# Substitutions in a helical minibinder against ApaG

The binder covered a patch of strands, loops and a short C-terminal helix on ApaG, a Co2+/Mg2+ efflux protein from Lewinellaceae. Aliphatic side chains and glycines made up much of this surface, with charged residues alongside them.

Target sequence: MVSLTTQDIRVSAESMYQRQYSVPAKRQYVYAYRIRIGNEGNVPVQLLSRTWEVIDGTGARRLVEGEGVVGRQPVIMPGQFHEYTSWVQFETPIGAMKGNYVMQRTGQFKEGEFFEVKVPKFVHVAPELLN

Starting binder, 94 residues: MNLEEAVRKSQELRELVAELLDVLSAGKERGNRLTPRDRREILSIARQMARVLREMGAPRALRTMKAIVIQVVGRFLPKSDPDILEIHRIFDGQ

The two are predicted to dock like this:
């Protein structure tokens, strides 16, 4: 699990190989990833959108953008966190992701401010390689 | 090896995978070409991967990583390329 803090927002990322959904013979390697977004600041923030840069073992890079995460634009109160799981598929047994969220502060002193929060680059590697 | 050391080595391995992917991505942007610098960097990464996996006492993982590295680098280089042969030697401990 890797972690990075941007302007009091801590983002942690973890990858989990999905053997039951992977078919290596067809070059289908599936990973779930869990993201935790913690508000270590003193005002509420709302996650508005995400941008991912996805890199696979062919060297190909692709950009994925969208509103919210898993159909939600959560508001995260000070001292609270939002956690979600999503998934990605690669044609190779290794890959990586990095990205950012666009956030908006909603507190009385910083209401309406938009800012970017970085997701630390994290890798997807089959579990037998770590053990 | 204690738990803290195992976690550190596992993180080191993940960082090496990330470095490899960056080199391959740069090669793909150049029309699937690896420069001499890219090739040296790939070999350095492979040596570090093999070292870490040996220190972890993980022979199955070592074989799996070898196969993965050969697969992804092999998209750029033929099987007979001296650098491909060197990757085999690195993981085989030669």
């Amino acid at each position: 699990m890797v972690s990075l803090t941007t302007q009091d927002i801590r983002v942690s990322a973890e990858s989990m190989y999905q053997r039951q959904y992977s078919v290596p013979a067809k070059r289908q390697y599936v990973y779930a990833y869990r993201i935790r977004i913690g508000n270590e600041g003193n005002v509420p923030v709302q996650l508005l959108s995400r941008t991912w840069e996805v890199i696979d073992g062919t060297g190909a890079r692709r950009l994925v953008e969208g509103e919210g995460v898993v159909g939600r634009q959560p508001v995260i109160m000070p001292g609270q966190f939002h956690e979600y799981t999503s998934w990605v598929q690669f044609e190779t047994p290794i890959g990586a992701m990095k990205g950012n969220y666009v956030m908006q502060r909603t507190g009385q002193f910083k209401e309406g401010e938009f800012f970017e929060v970085k997701v630390p680059k994290f890798v997807h590697v089959a579990p037998e390689l770590l053990n | 090896m204690n738990l803290e050391e195992a976690v550190r080595k596992s993180q080191e391995l993940r960082e090496l995978v990330a470095e490899l992917l960056d080199v391959l991505s740069a090669g793909k942007e150049r029309g699937n070409r690896l420069t001499p610098r890219d090739r040296r960097e790939i070999l350095s990464i492979a040596r570090q991967m093999a070292r870490v996996l040996r220190e972890m006492g993980a022979p199955r993982a070592l074989r799996t990583m070898k196969a993965i590295v050969i697969q992804v680098v092999g998209r750029f280089l033929p099987k007979s390329d001296p650098d491909i042969l060197e990757i085999h030697r690195i993981f085989d401990g030669q």

The binder's first helix ran from the target's Leu130, across Ile94, to the turn around Gly59, while its third helix reached from the target's Leu129 to Thr58. All structures and binding outcomes here were computed, and none was measured. Each trial made substitutions in the running best, initially the starting binder, and was compared with it.

## Trial 1: Leu21 to Phe

Leu21, in the binder's first helix, rested on the target's Ile94, Gly95 and Ala96. With Phe there, the design was predicted to bind far worse and could not be placed reliably on the target. The ring was probably too bulky for a site so close to the target's backbone.

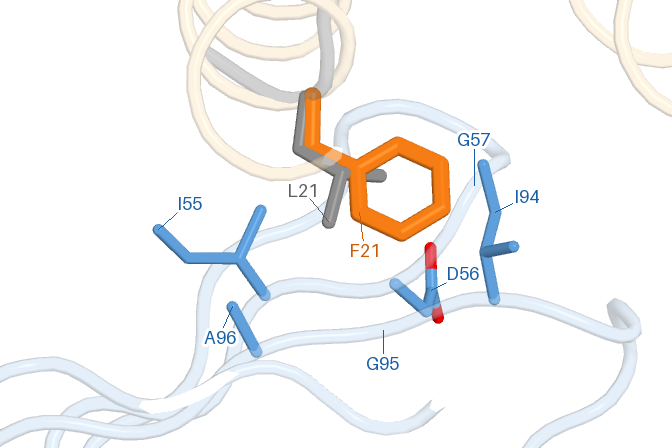
Leu21 to Phe, overlaid on the earlier pose, with the old side chain gray, the new one orange and target residues including Ile94, Gly95 and Ala96 blue. In every panel, a dashed line is a polar contact in that particular model; only those that persist from model to model count as bonds in the text.

## Trial 2: Ala58 to Glu

Ala58 sat in a binder loop without any lasting target contact. Glu left predicted binding about the same. It only grazed the target's Asn131, apparently too peripheral a contact to matter.

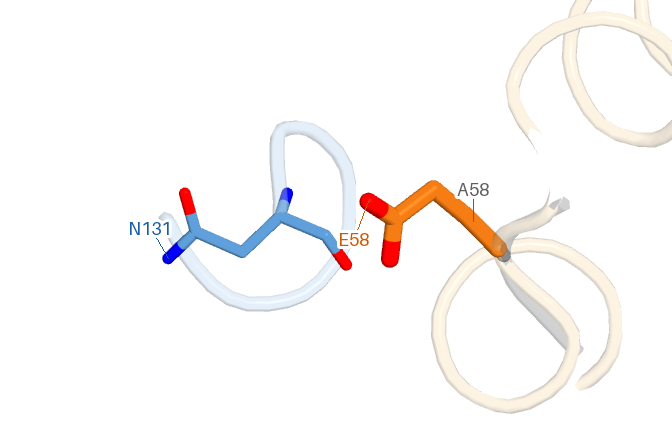
Ala58 to Glu, beside the target's Asn131.

## Trial 3: Lys28 to Leu

Lys28, in the first helix, lay against the target's Gly59 and Ala60. The Leu variant scored below the running best. Leu kept those contacts and added the target's Thr58, so lost packing was not the explanation; this turn may prefer a partner with some polarity.

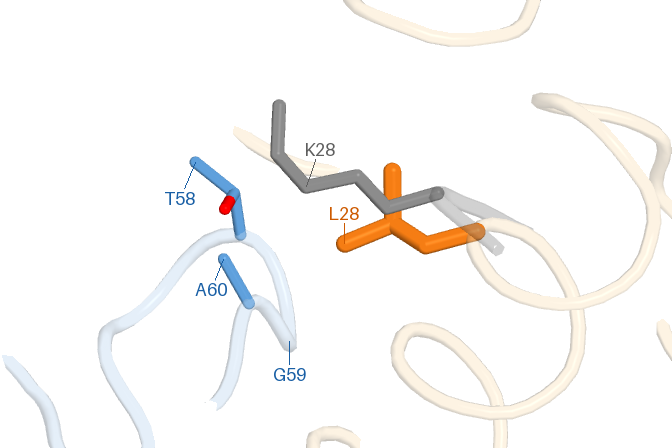
Lys28 to Leu, with the target's Thr58, Gly59 and Ala60.

## Trial 4: Arg14 to Val and Lys28 to Gln

Arg14, in the first helix, leaned on the target's Val123 and Leu130, and Lys28 on its Gly59 and Ala60. The modelled interaction became much weaker. Val14 no longer reached Leu130, whereas Gln28 kept both neighbours and hydrogen-bonded to the Ala60 backbone. The shortening at position 14 was a plausible cause, but neither substitution was tested alone.

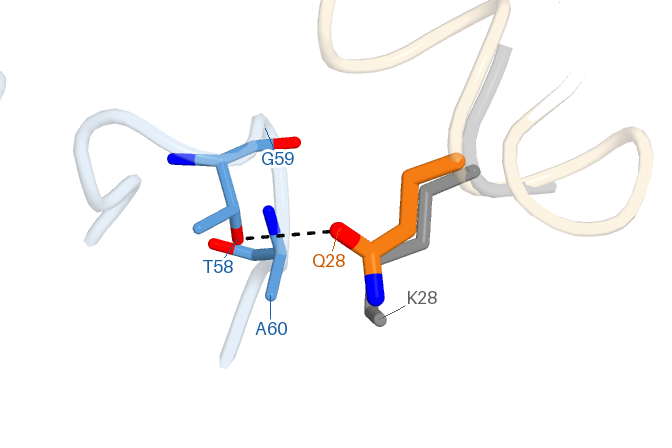
Lys28 to Gln, near the target's Thr58, Gly59 and Ala60.

## Trial 5: Lys28 to Arg and Ala58 to Leu

Lys28 met the target's Gly59 and Ala60, while Ala58 had no consistent partner. The pair scored about level with the running best. Arg28 added hydrogen bonds to the target's Thr58, and Leu58 brushed its Leu130 and Asn131, with no evident net benefit.

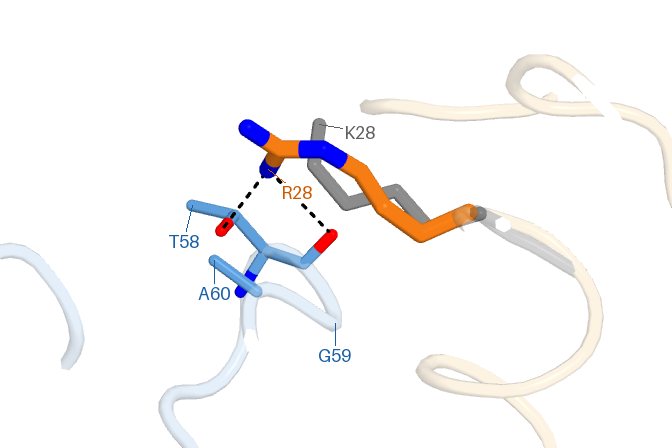
Lys28 to Arg, against the target's Thr58, Gly59 and Ala60.

## Trial 6: Asp22 to Tyr

Asp22, in the first helix, formed salt bridges with the target's Arg61 and Lys121. Tyr was predicted to bind about equally well. It gave up both bridges and lay against Lys121, suggesting that the ion pairs contributed little or that the new packing compensated.

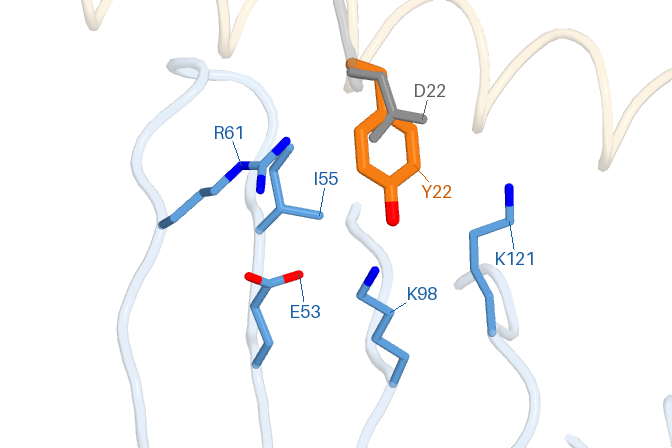
Asp22 to Tyr, among target residues including Arg61 and Lys121.

## Trial 7: Ala18 to Trp and Ser25 to Leu

In the first helix, Ala18 touched the target's Lys121, and Ser25 hydrogen-bonded to its Gly59 backbone and Arg61. Together the substitutions were predicted to impair binding. Trp18 spread over the target's Ala96, Met97, Lys98, Lys121 and Val123, and Leu25 met Ile55 and Arg61. Losing the serine's hydrogen bonds and the bridge from binder Asp22 to Lys121 may have outweighed that extra packing.

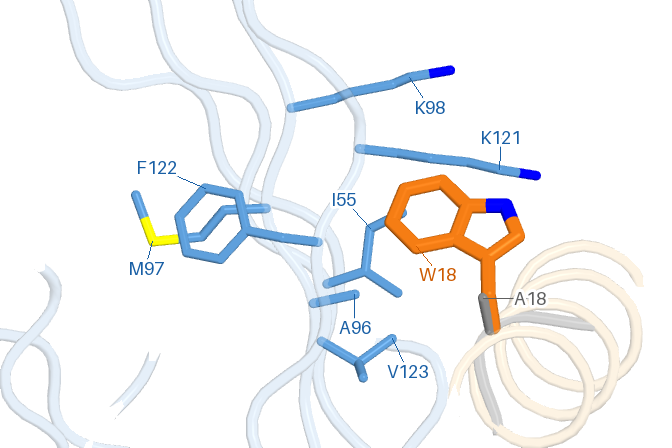
Ala18 to Trp, with target residues including Ala96, Lys98, Lys121 and Val123.

## Trial 8: Val17 to Tyr

Val17, in the first helix, nestled among the target's Ile94, Val123 and Val125. Tyr scored far below the running best. No dependable pose emerged, probably because this hydrophobic hollow could not accommodate a large ring with a polar tip.

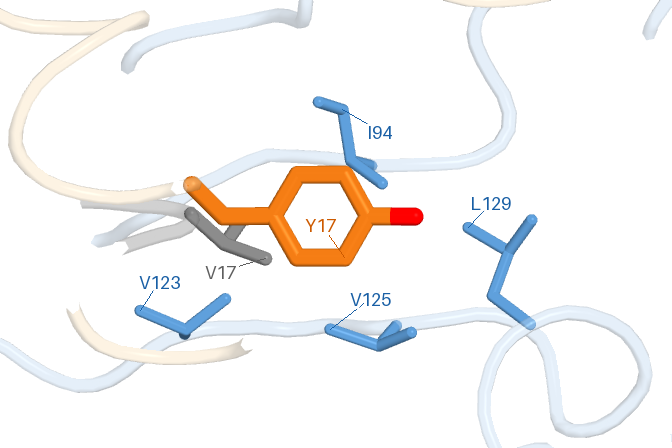
Val17 to Tyr, with the target's Ile94, Val123, Val125 and Leu129.

## Trial 9: Ser25 to Glu

This time Ser25, hydrogen-bonded to the target's Gly59 and Arg61, was replaced alone. The modelled interaction got weaker. Glu made a salt bridge with Arg61 but lost the backbone bond and approached the target's Glu53, so the bridge likely failed to offset the missing bond and the repulsion.

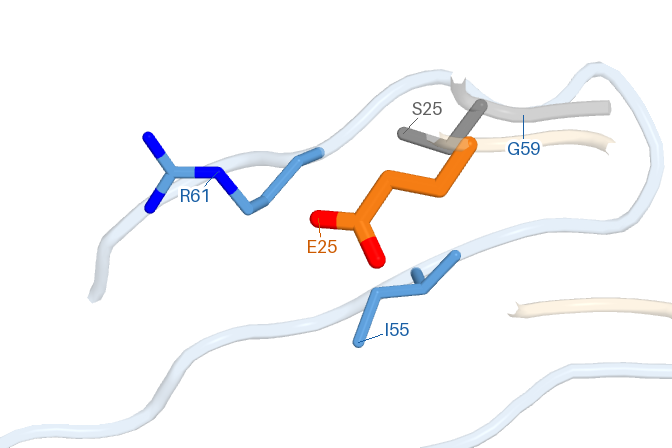
Ser25 to Glu, beside the target's Ile55, Gly59 and Arg61.

## Trial 10: Leu53 to Val

Leu53, in the binder's second helix, only skimmed the target's Leu129. Val made no appreciable difference to predicted binding. It had no persistent target contact, which suggested that the original one mattered little.

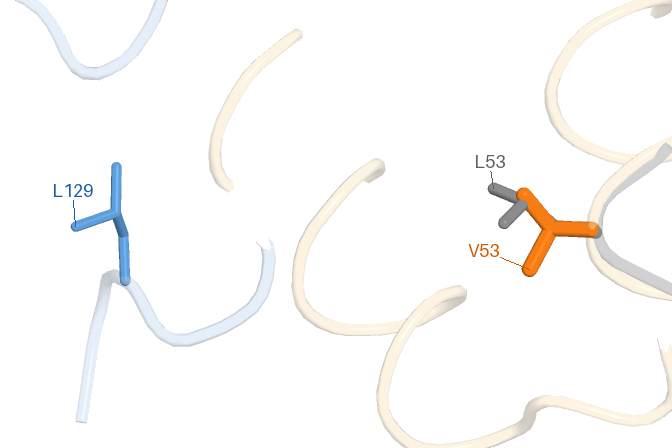
Leu53 to Val, with the target's Leu129.

## Trial 11: Val72 to Gln

Val72, in the third helix, sat against the target's Gly57 and Ile94. The Gln variant was predicted to bind worse. It kept Gly57 but lost Ile94, and a polar amide was presumably a poorer match for that aliphatic surface.

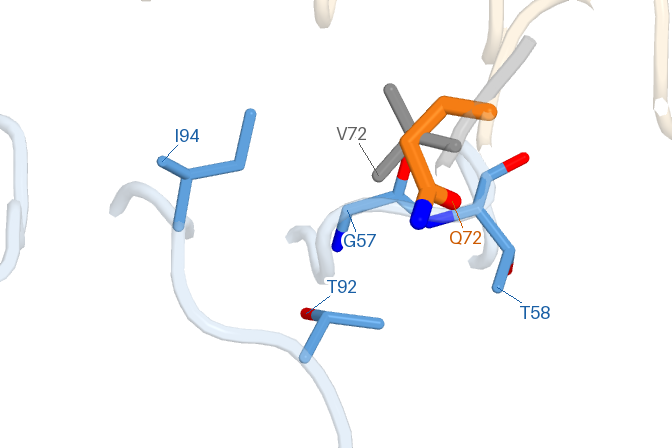
Val72 to Gln, near the target's Gly57, Thr58, Thr92 and Ile94.

## Trial 12: Leu21 to Lys

Leu21 covered the target's Ile94, Gly95 and Ala96. Lys was predicted to impair binding severely, and the binder had no convincing position on the target. The cost of burying a charge on this nonpolar floor was the likely reason.

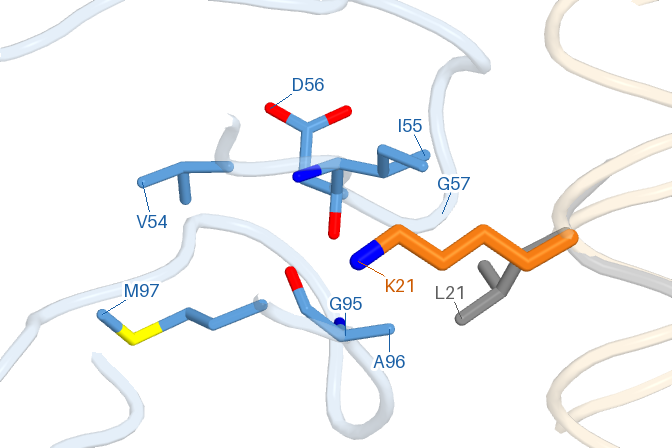
Leu21 to Lys, superposed on the earlier pose, with target residues including Ile55, Gly95 and Ala96.

## Trial 13: Val17 to Arg and Leu21 to Asn

Val17 and Leu21 shared the target's Ile94, with the former also reaching Val123 and Val125 and the latter Gly95 and Ala96. This variant scored far below the running best and gave no reliable complex. Putting charged and polar groups on the hydrophobic patch was probably responsible, though their shares could not be separated.

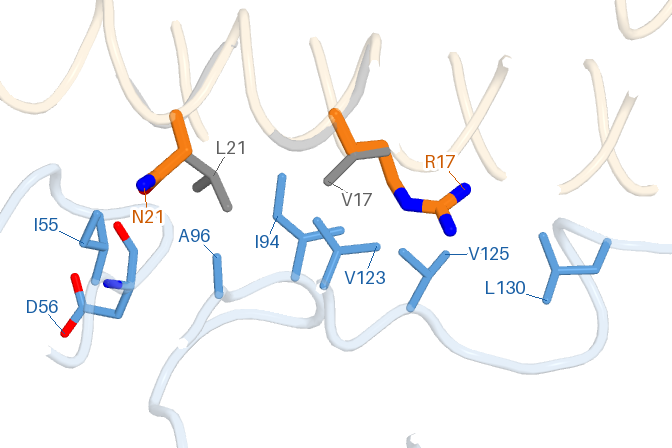
Val17 to Arg and Leu21 to Asn, overlaid on the earlier pose, with target residues including Ile94, Ala96 and Val123.

## Trial 14: Arg14 to Phe and Gln71 to Tyr

Arg14 lay across the target's Val123 and Leu130, while Gln71, in the third helix, just reached its Glu91 and Pro93. The modelled interaction weakened. Phe14 added the target's Val125 to the existing contacts, and Tyr71 met its Thr92 and hydrogen-bonded to Arg27. These contacts did not explain the decline.

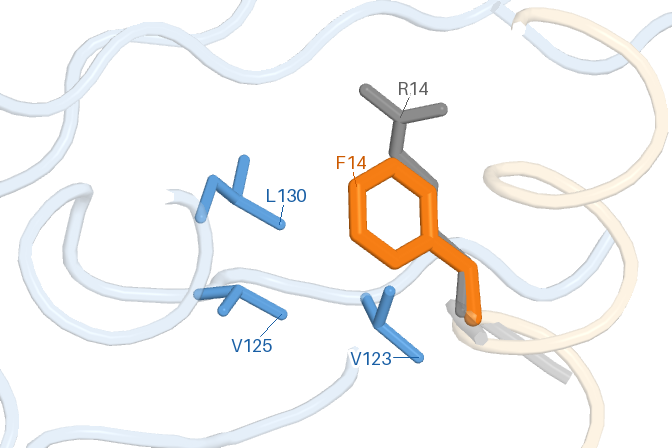
Arg14 to Phe, against the target's Val123, Val125 and Leu130.

## Trial 15: Leu20 to Gln and Leu21 to Ile

In the first helix, Leu20 grazed the target's Ile94, and Leu21 covered Ile94 through Ala96. Predicted binding was essentially unchanged. Gln20 stayed marginal, while Ile21 settled on the target's Ile55 and Gly95. Position 21 thus seemed to tolerate another aliphatic residue of the same size.

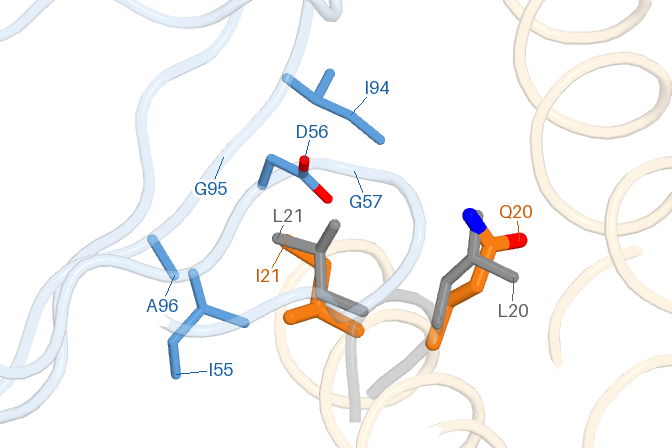
Leu20 to Gln and Leu21 to Ile, with target residues including Ile55, Ile94 and Gly95.

## Trial 16: Thr64 to Ser and Arg75 to Leu

The running best was still the starting binder. In its third helix, Thr64 touched the target's Leu129, and Arg75 lay on the target's Thr58, near Arg27. The variant was predicted to bind better and became the running best, with both substitutions carried forward. Ser64 and Leu75 kept the same packing partners, but the positive charge near Arg27 was gone. Relief of that repulsion was a reasonable explanation, although neither substitution was isolated.

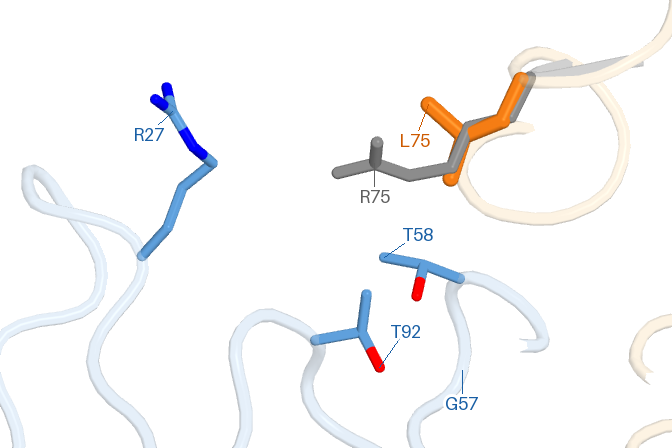
Arg75 to Leu, with the target's Arg27, Gly57, Thr58 and Thr92.

## Trial 17: Val17 to Asn

In the new running best, Val17 rested on the target's Ile94. Asn made the modelled interaction far weaker, leaving no trustworthy pose. Because Asn is close to Val in size, the result pointed to a need for hydrophobicity as well as fit.

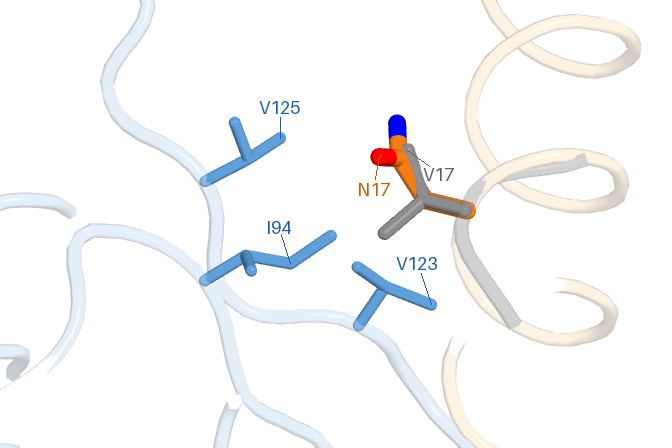
Val17 to Asn, with the target's Ile94, Val123 and Val125.

## Trial 18: Ser25 to Asp and Lys28 to Gln

Ser25 hydrogen-bonded to the target's Gly59 backbone and touched Arg61, while Lys28 lay on its Gly59 and Ala60. The pair was predicted to bind much worse, and its placement was uncertain. Losing the serine would fit the earlier results with Leu and Glu, but both variants containing Gln28 fell steeply, so either substitution could have contributed.

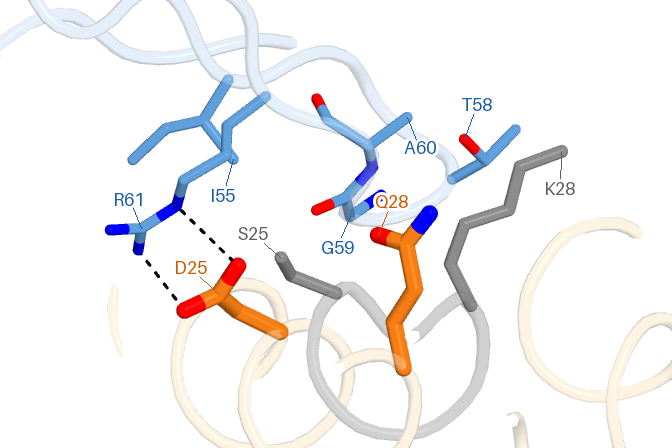
Ser25 to Asp and Lys28 to Gln, with target residues including Gly59, Ala60 and Arg61.

## Trial 19: Lys28 to His

Lys28 still lay against the target's Gly59 and Ala60. His was predicted to improve binding and was kept. It had the same partners, while elsewhere the binder's Val72 regained contact with the target's Ile94. A compact polar ring may suit this turn better than a flexible chain or a nonpolar Leu, though the local contacts did not establish why.

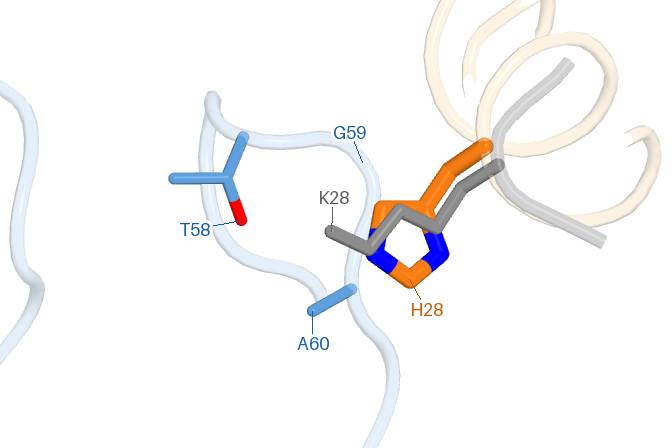
Lys28 to His, beside the target's Thr58, Gly59 and Ala60.

## The final design: Lys28 to His, Thr64 to Ser and Arg75 to Leu

The overall best design carried these three substitutions. It was predicted to bind far better than the starting binder, and its interface was modelled with confidence.

Final sequence: MNLEEAVRKSQELRELVAELLDVLSAGHERGNRLTPRDRREILSIARQMARVLREMGAPRALRSMKAIVIQVVGLFLPKSDPDILEIHRIFDGQ

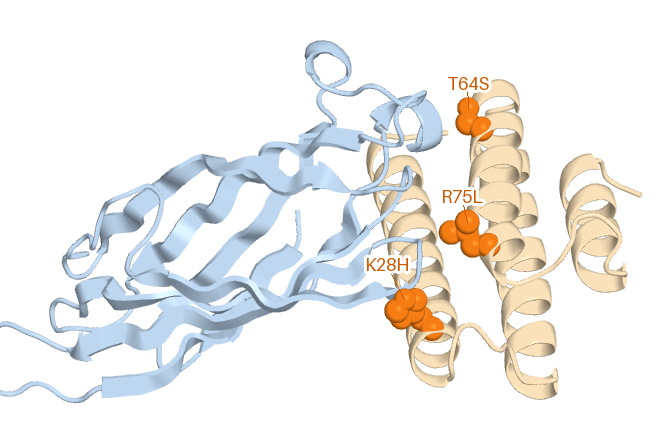
The whole final complex, with the target pale blue, the binder pale orange and the side chains that differ from the start as orange spheres.

## What this target wants from a binder

The predictions favored closely fitting aliphatic residues around the target's Ile94: Val at binder position 17, Leu or possibly Ile at 21, and Val at 72. Aromatic, polar or charged replacements at 17 and 21 were the clearest things to avoid. The binder's Leu13, Ala61 and Ile68 extended this hydrophobic face but were never varied. Arg14 looked worth keeping against the target's Val123 and Leu130, though it was only replaced in paired substitutions.

At the target's Gly59 turn, the predictions favored Ser at binder position 25, small and able to hydrogen-bond to the backbone, over acidic or larger residues. At 28 they preferred His and disfavored Leu. In the third helix they favored Ser64 together with Leu75, which suggested keeping positive charge away from the target's Arg27.

Binder positions 20, 22, 53 and 58 tolerated what was tried. Added bulk or a new salt bridge was no guarantee of stronger predicted binding, and the best design kept its hydrophobic centre intact while changing residues around the rim.